# Shaping a nanobody against a Magnetococcaceae carrier domain

The target is a carrier domain-containing protein from Magnetococcaceae, and the sequence used here may be just one domain of it. The site combines a largely hydrophobic helical surface with loops bearing glycines, aliphatic side chains and acidic groups.

Target sequence: MQQATIAAILAEAITELNRQLPAESRLQSQDSETILVGEGGVLDSLSLITLFVAVEEQLQEQLDLSLSLLDAMADEGNMAHFHTLGRLTQWLVEQA

Starting nanobody (VHH): QVKLEESGGGLVQAGGSLRLSCAASGSTSSIFSMGWFRQAPGKEREFVADIRIFWGYAYYADSVKGRFTIYRDNYKNTVYLQMNSLKPEDTAVYYCNALDVSSREYYWGQGTQVTVSS

The two are predicted to dock like this:
Amino acid sequence: MQQATIAAILAEAITELNRQLPAESRLQSQDSETILVGEGGVLDSLSLITLFVAVEEQLQEQLDLSLSLLDAMADEGNMAHFHTLGRLTQWLVEQA
Amino acid sequence: QVKLEESGGGLVQAGGSLRLSCAASGSTSSIFSMGWFRQAPGKEREFVADIRIFWGYAYYADSVKGRFTIYRDNYKNTVYLQMNSLKPEDTAVYYCNALDVSSREYYWGQGTQVTVSS
């Protein structure tokens, strides 16, 4: 199921990112309201880029989905899709 | 290549204000964020603030929240750091940086000295 695969890709990428971060900088939750980009988020800019590159690579490898999240984030029309984990998950399912 | 040019540093009394500027030139189309780190003598360089260029969202170190404001110009090639309510512990060399998306590396300016006297 593409939805389950996308959710697993995001969860694994976040888990691996958190291992590289000090405890106070980690994402404290991985539910649909967890903030990724925007006001209230805790990830610094390098962490965001690192996360999204990892997700891009897994989308290509596991789903043959050639999608640049970094380019999509630069588009004003897509900003809301990146706000929370739930929003990004739903948007990615729609792209697949 | 991205080149960064800082300005606006100087000497100010505690409680005063300064505004730093940083202009980016060169291959700037892949810059994700621009911002500032600072380094006091004998200490490690520490994060101060950055702004995610396309979104305009700012992120601050806890030590400067409520006192410093980072913002960008209309072309997204210049960022400013407004520093209010300055304290002697804000004394440092302030380095502009830019985070490049494709290389995932920081580019650094030469630094500008900020000195806050008591």

Residues are numbered sequentially along each chain, not by an antibody scheme. Nothing here is measured: the structures and effects on binding are a prediction model's guesses, presumably sensible ones. Each step makes one or more swaps in the template, meaning the best design so far. The starting design has no reliably modelled position on the target.

## 1. F54Y

What happens when binder Phe54, in CDR2, gains a hydroxyl?

Prediction: F54Y is predicted to be tolerated, with no clear change, so the template stays. Tyr54 rests against target Ala74, but this contact brings no evident advantage.

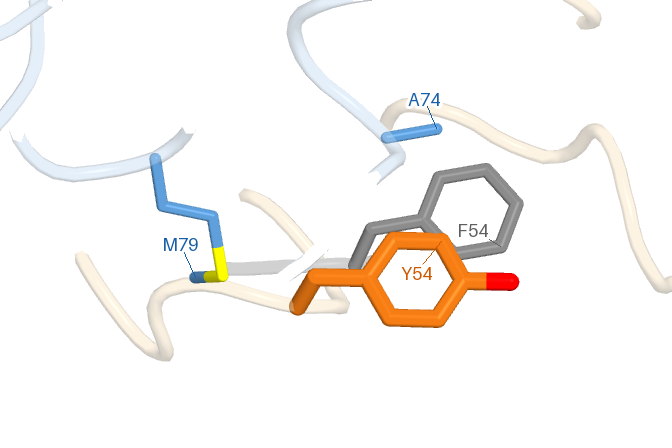
F54Y, with the old side chain in gray, the new one in orange, and target Ala74 and Met79 in blue. In every panel, a dashed line is a polar contact in that particular model; the description keeps to bonds found in a majority of the models.

## 2. Y59S

How does the binder fare with a small serine replacing Tyr59 in CDR2?

Prediction: Y59S is predicted to be damaging and is dropped. Neither version docks convincingly, so contacts cannot explain the difference.

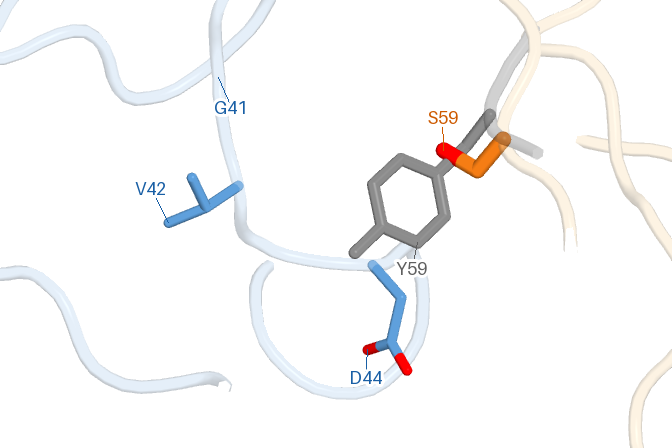
Y59S beside target Gly41, Val42 and Asp44.

## 3. F32I + S33L + W55Y

What follows from two aliphatic swaps in CDR1 and a smaller aromatic ring in CDR2?

Prediction: F32I + S33L + W55Y is predicted to destabilize the complex, and none of the swaps is kept. The binder's placement remains uncertain, and no single swap can be blamed.

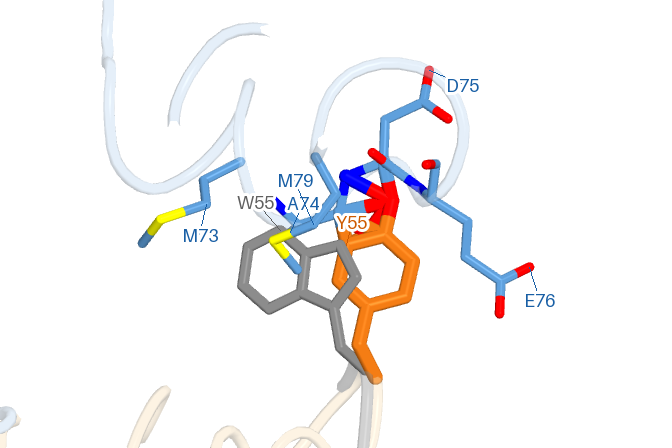
W55Y near target Met73, Ala74, Asp75, Glu76 and Met79, with the old binder overlaid on the new pose.

## 4. D50F

What if the acidic Asp50 of CDR2 becomes phenylalanine?

Prediction: A damaging effect is predicted for D50F, so aspartate stays. The swap trades a charge for a bulky ring, but there is no dependable structure to show why that matters.

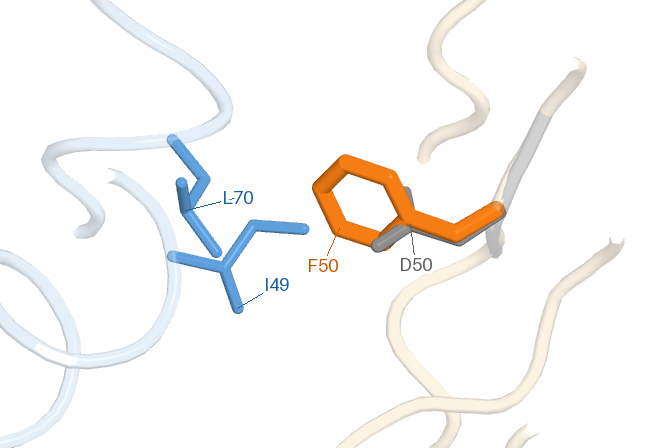
D50F near target Ile49 and Leu70, with the old binder overlaid on the new pose.

## 5. L99P

What does proline do in place of Leu99 in CDR3?

Prediction: L99P is predicted to destabilize the complex and is set aside. Proline restricts the backbone and might distort the loop, though neither design is placed well enough to tell.

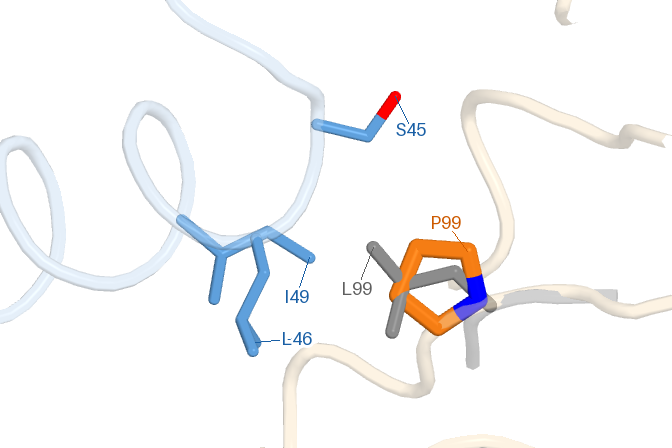
L99P beside target Ser45, Leu46 and Ile49.

## 6. Y59L

How does leucine compare with tyrosine at binder position 59?

Prediction: Y59L is predicted to be highly advantageous and gives the new template. The previously unsettled binder now takes a defined position, with Leu59 against the target loop at Val42, Leu43 and Asp44. Since serine does poorly here, simply removing the ring seems insufficient. Leucine probably supplies hydrophobic surface in a shape that fits this loop.

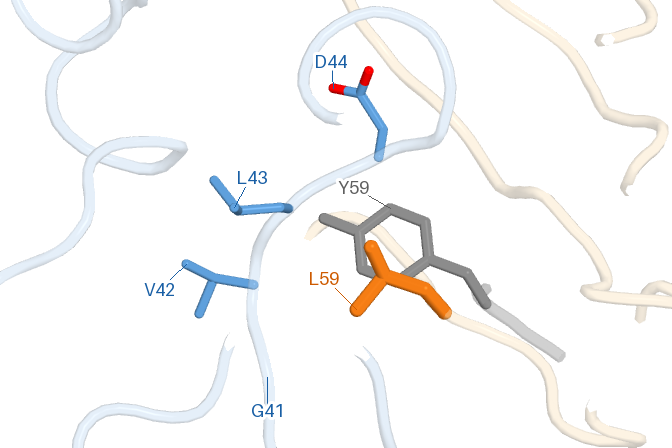
Y59L beside target Gly41, Val42, Leu43 and Asp44.

## 7. S102R

What comes of putting a positive charge at Ser102 in CDR3?

Prediction: S102R is predicted to destabilize the complex greatly, so serine stays. Ser102 has no consistent partner, and Arg102 only grazes target Asp71. Meanwhile, binder Phe54 loses its packing against target Asp75, Glu76 and Met79. A glancing approach between opposite charges apparently cannot repay that loss.

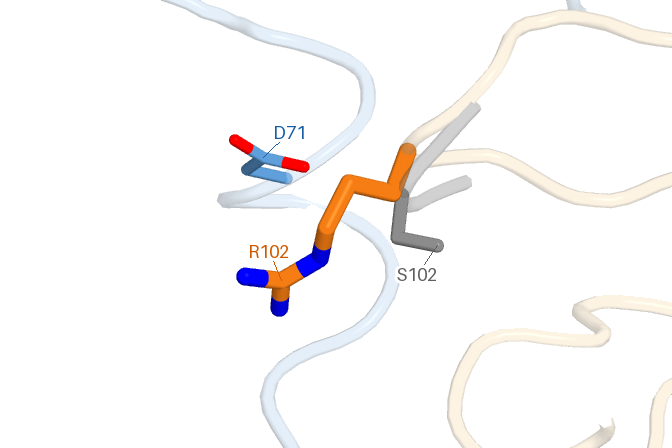
S102R beside target Asp71.

## 8. F54G + Y57H + V101I

How does the complex respond when two CDR2 aromatics become glycine and histidine, and Val101 in CDR3 becomes isoleucine?

Prediction: F54G + Y57H + V101I is predicted to be very damaging and is discarded. Phe54 covers target Ala74, Asp75, Glu76 and Met79, whereas Gly54 just brushes Met79. His57 keeps the tyrosine's hydrogen bond to the target Gly38 backbone and adds one to the Glu39 backbone, but stops packing against Glu39. Ile101 holds target Leu70 and loses Ala74.

Elsewhere, binder Phe32 gains a contact, while Phe37, Phe47 and Arg104 give some up. Reduced packing is a plausible cause, but the swaps cannot be judged separately.

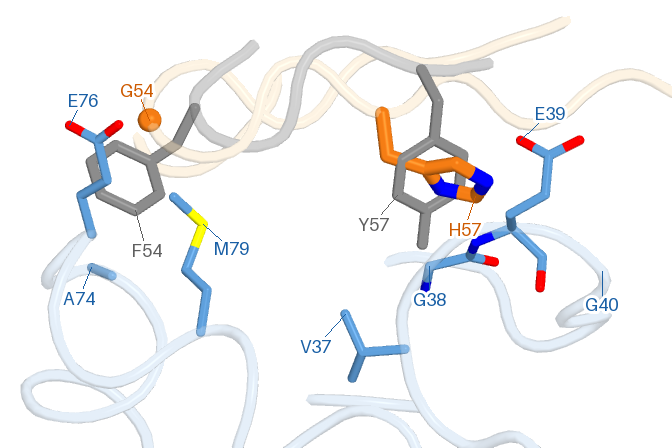
Y57H and F54G with target Val37, Gly38, Glu39, Ala74, Glu76 and Met79.

## 9. V101M

What is the effect of a longer, flexible methionine at binder position 101?

Prediction: Strong destabilization is predicted for V101M, and the template is unchanged. Valine sits against target Leu70 and Ala74, while methionine only skims these and Ile49. Binder Phe32 gains packing on target Ser45, Leu48 and Ile49, but framework Phe37 and Phe47 leave target Leu46 and Asp44. Binder Asp50 also loses its hydrogen bond to the Ser45 backbone. In this template, methionine seems to shift how the binder sits.

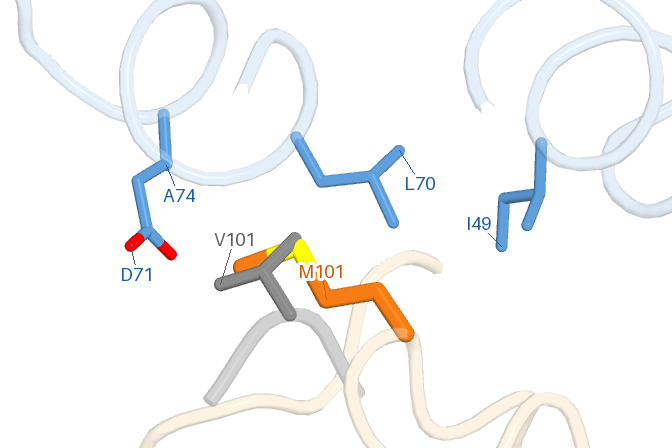
V101M among target Ile49, Leu70, Asp71 and Ala74.

## 10. W55M

What happens if methionine replaces Trp55 in CDR2?

Prediction: W55M is predicted to be severely damaging, so tryptophan remains. Trp55 lies against target Val37, Gly38, Met79 and Phe82 and hydrogen-bonds to the Met73 backbone. Methionine retains only Val37 and Met79, and neighboring binder Phe54 loses much of its packing. A slender chain probably cannot replace the indole's broad face and NH donor.

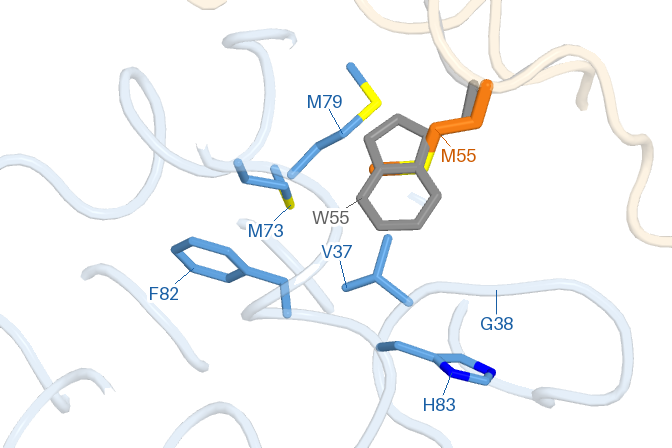
W55M among target Val37, Gly38, Met73, Met79, Phe82 and His83.

## 11. R52F + F54K + V101M

What results from phenylalanine at 52 and lysine at 54 in CDR2, together with methionine at 101 in CDR3?

Prediction: R52F + F54K + V101M is predicted to stabilize the complex, and all three swaps enter the template. Arg52 touches target Asp44 and hydrogen-bonds to Ser45 and the Leu43 backbone; Phe52 instead packs along Asp44, Ser45 and Leu48. Lys54 gives up the phenylalanine's packing, only lightly touching target Ala74 and Met79. Met101 keeps valine's contacts with target Leu70 and Ala74 and adds Met73.

Binder Trp55 also reaches target His83, and binder Tyr57 reaches target Val37. On the other hand, binder Ser33 loses its hydrogen bond to target Ser45, and binder Asp50 approaches the similarly charged target Asp44. Because V101M alone does badly, its effect appears to depend on the accompanying swaps, and none earns individual credit.

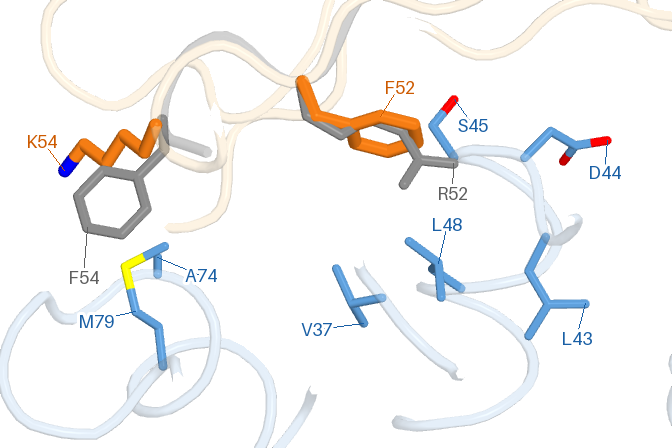
R52F and F54K with target Leu43, Asp44, Ser45, Leu48, Ala74 and Met79.

## 12. F32L

How does leucine perform in place of Phe32 in CDR1?

Prediction: F32L is predicted to destabilize the complex sharply and is not kept. Phe32 spans target Met73 and Ala74, but leucine reaches only Ala74. Binder Met101 also loses Met73, and binder Trp55 loses target Gly38, suggesting that the ring supports the packing around it.

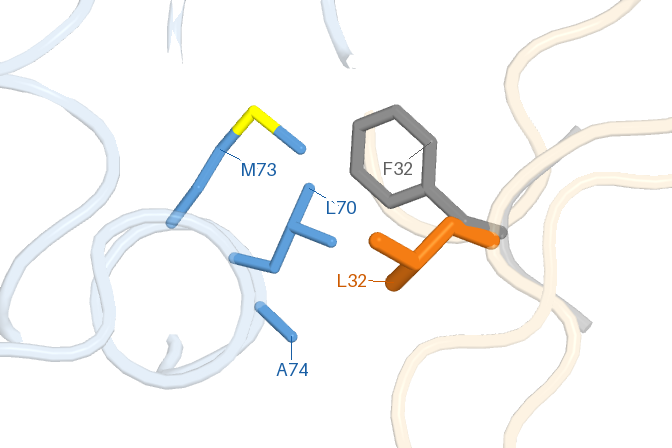
F32L beside target Leu70, Met73 and Ala74.

## 13. L99S

What if binder Leu99 becomes a small, polar serine?

Prediction: L99S is predicted to be advantageous and joins the template. Leucine presses on target Ser45 and Ile49, which serine hardly reaches. However, binder Met101 and Tyr106 now both meet Ile49, and binder Lys54 hydrogen-bonds to the target Ala74 backbone. The smaller residue may let its neighbors settle closer, without the backbone restriction of proline.

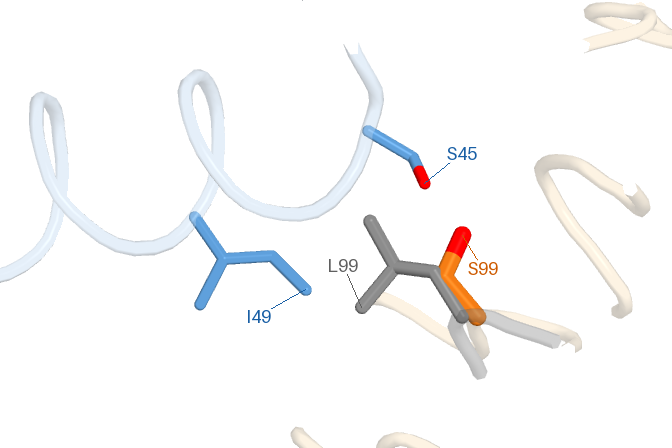
L99S beside target Ser45 and Ile49.

## 14. L59F

How does phenylalanine compare with leucine at binder position 59?

Prediction: L59F is predicted to be highly damaging, so leucine stays. Its packing against target Val42, Leu43 and Asp44 gives way to a complex with no reliable arrangement. With tyrosine and serine also faring poorly, this spot seems to prefer a medium-sized aliphatic side chain.

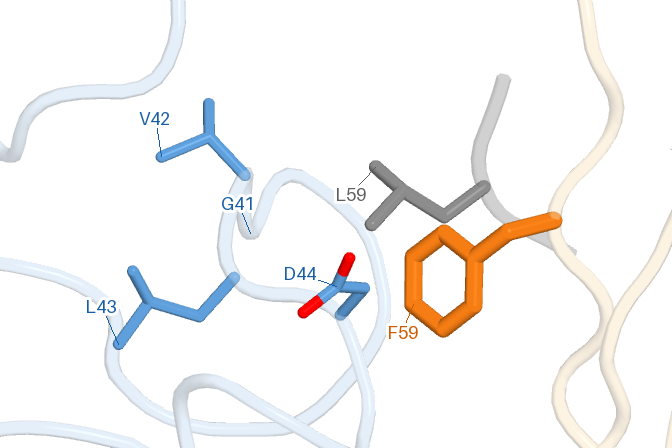
L59F beside target Gly41, Val42, Leu43 and Asp44.

## 15. S33E

What does glutamate do in place of Ser33 in CDR1?

Prediction: A large destabilization is predicted for S33E, which is dropped. Serine scarcely meets target Ser45, while glutamate packs against it and forms a hydrogen bond. The close approach of binder Asp50 to target Asp44 disappears, but so does the bond from binder Lys54 to target Ala74. These mixed changes do not explain so large a setback, though burying a bigger, charged group could be costly.

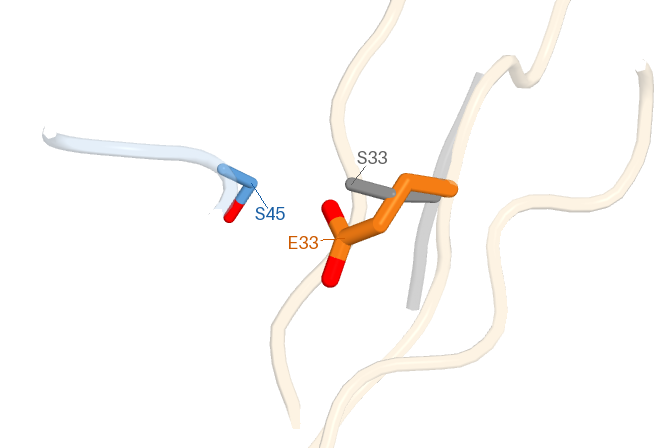
S33E beside target Ser45.

## 16. S33I

What about a hydrophobic isoleucine at the same binder position?

Prediction: S33I is predicted to be very damaging, and serine is retained. In place of a light contact with target Ser45, there is now no trustworthy placement at all. Charged and nonpolar replacements both do badly, which suggests limited room.

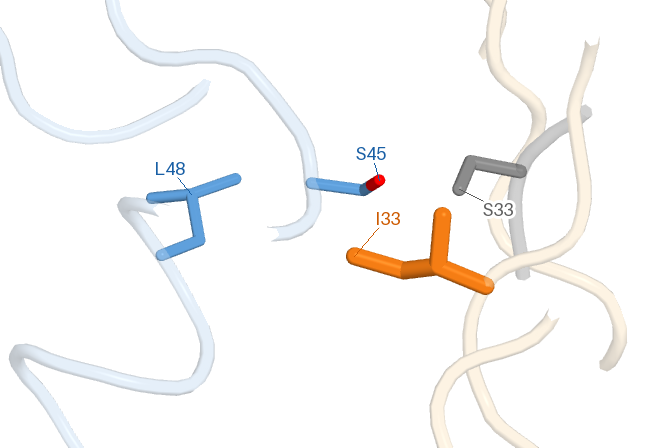
S33I beside target Ser45 and Leu48.

## 17. D50L

Binder Asp50 lies near target Asp44, so what happens when it becomes a neutral leucine?

Prediction: D50L is predicted to destabilize the complex severely and is rejected. Asp50 hydrogen-bonds to both the backbone and side chain of target Ser45. Leucine's side chain can do neither, and the variant has no settled position. Those bonds probably outweigh the charge repulsion, consistent with the result for D50F.

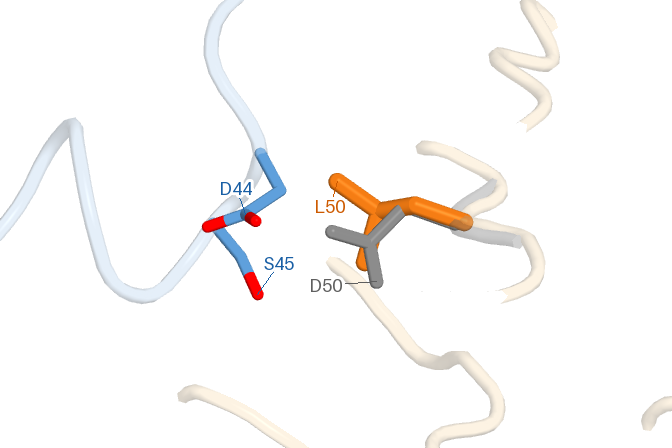
D50L near target Asp44 and Ser45, with the variant overlaid on the template's pose.

## 18. F32Y + S102R + Y106W

What follows from enlarging aromatics in CDR1 and CDR3 while placing arginine at binder position 102?

Prediction: F32Y + S102R + Y106W is predicted to be damaging, leaving the template as it is. Tyr32 preserves the contacts with target Met73 and Ala74. Arg102 forms a salt bridge with target Asp75, where serine only brushes Asp71. Trp106 still covers target Ser45, Leu46 and Ile49 but lacks tyrosine's hydrogen bond to Ser45.

Binder Trp55 gains target Ala80 while losing Phe82 and its bond to Met73, and binder Phe37 leaves target Leu46. These losses may outweigh the salt bridge, though no one swap can be held responsible.

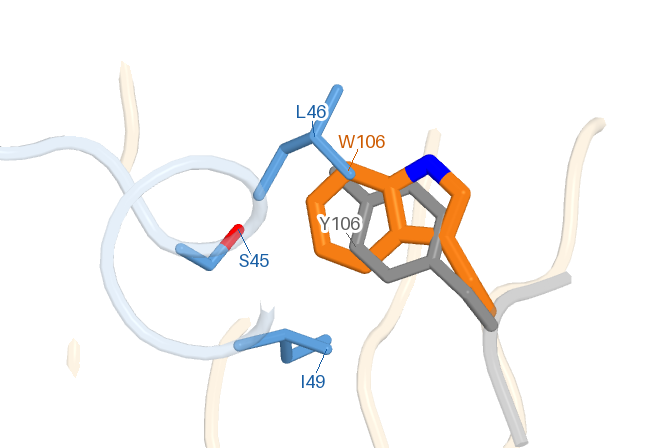
Y106W beside target Ser45, Leu46 and Ile49.

## 19. F52N + K54F + Y106D

How does the binder fare with polar residues at 52 and 106 and phenylalanine back at 54?

Prediction: F52N + K54F + Y106D is predicted to destabilize the complex greatly and is not adopted. In the template, Phe52 and Tyr106 pack around target Ser45, and Lys54 bonds to the target Ala74 backbone. The variant cannot be placed reliably. Removing both rings and adding an acid near an acidic target are plausible causes, but this step does not separate them.

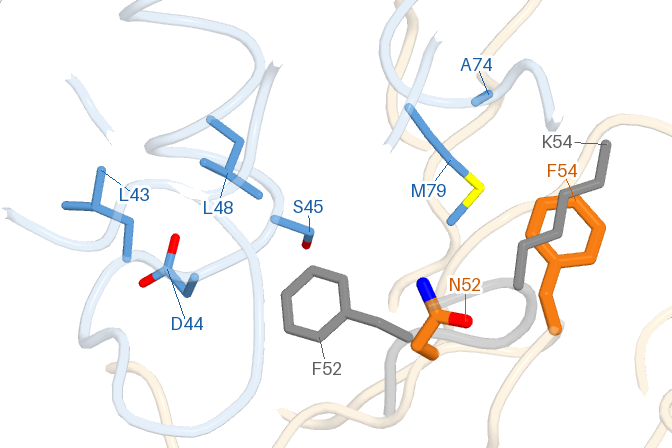
F52N and K54F near target Asp44, Ser45, Leu48, Ala74 and Met79, with the variant overlaid on the template's pose.

## The resulting design

The best design is the template from step 13, carrying R52F + F54K + Y59L + L99S + V101M. It is predicted to form a far more favorable complex than the start, with a confidently modelled interface.

Final sequence: QVKLEESGGGLVQAGGSLRLSCAASGSTSSIFSMGWFRQAPGKEREFVADIFIKWGYALYADSVKGRFTIYRDNYKNTVYLQMNSLKPEDTAVYYCNASDMSSREYYWGQGTQVTVSS

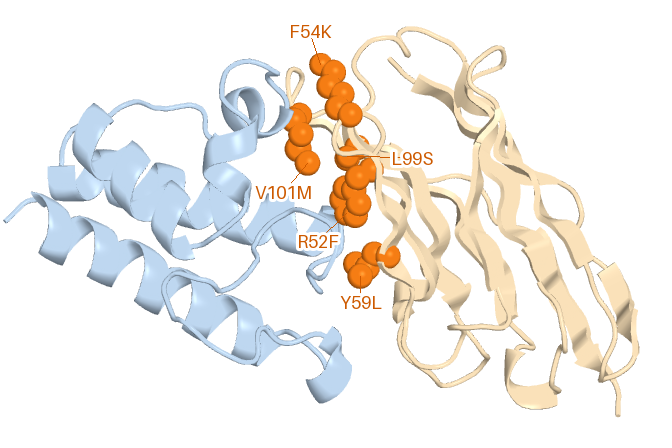
The whole final complex, with the target in pale blue, the binder in pale orange, and side chains that differ from the start as orange spheres.

## What this target wants from a binder

Around target Asp44 and Ser45, the predictions favor hydrogen bonding surrounded by aromatic packing. Binder Asp50 and Tyr106 bond to Ser45, while Phe52 and framework Phe37 and Phe47 cover the adjacent surface. Along the target loop from Val37 to Asp44, they favor an aliphatic leucine at binder position 59, accompanied by Tyr57 bonding to the Gly38 backbone.

Toward target Leu70 through His83, the favored binder offers a broad Trp55, an aromatic Phe32 and a hydrophobic Met101, the last supported only alongside Phe52 and Lys54. Binder Lys54 adds a backbone hydrogen bond, and Arg104 forms a salt bridge with target Glu56. Small serines suit binder positions 33 and 99, probably by leaving room for their neighbors.

In the binder, the predictions argue against rings or serine at 59, larger side chains at 33, hydrophobic replacements for Asp50, proline at 99, arginine at 102, and nonaromatic replacements for Phe32 or Trp55.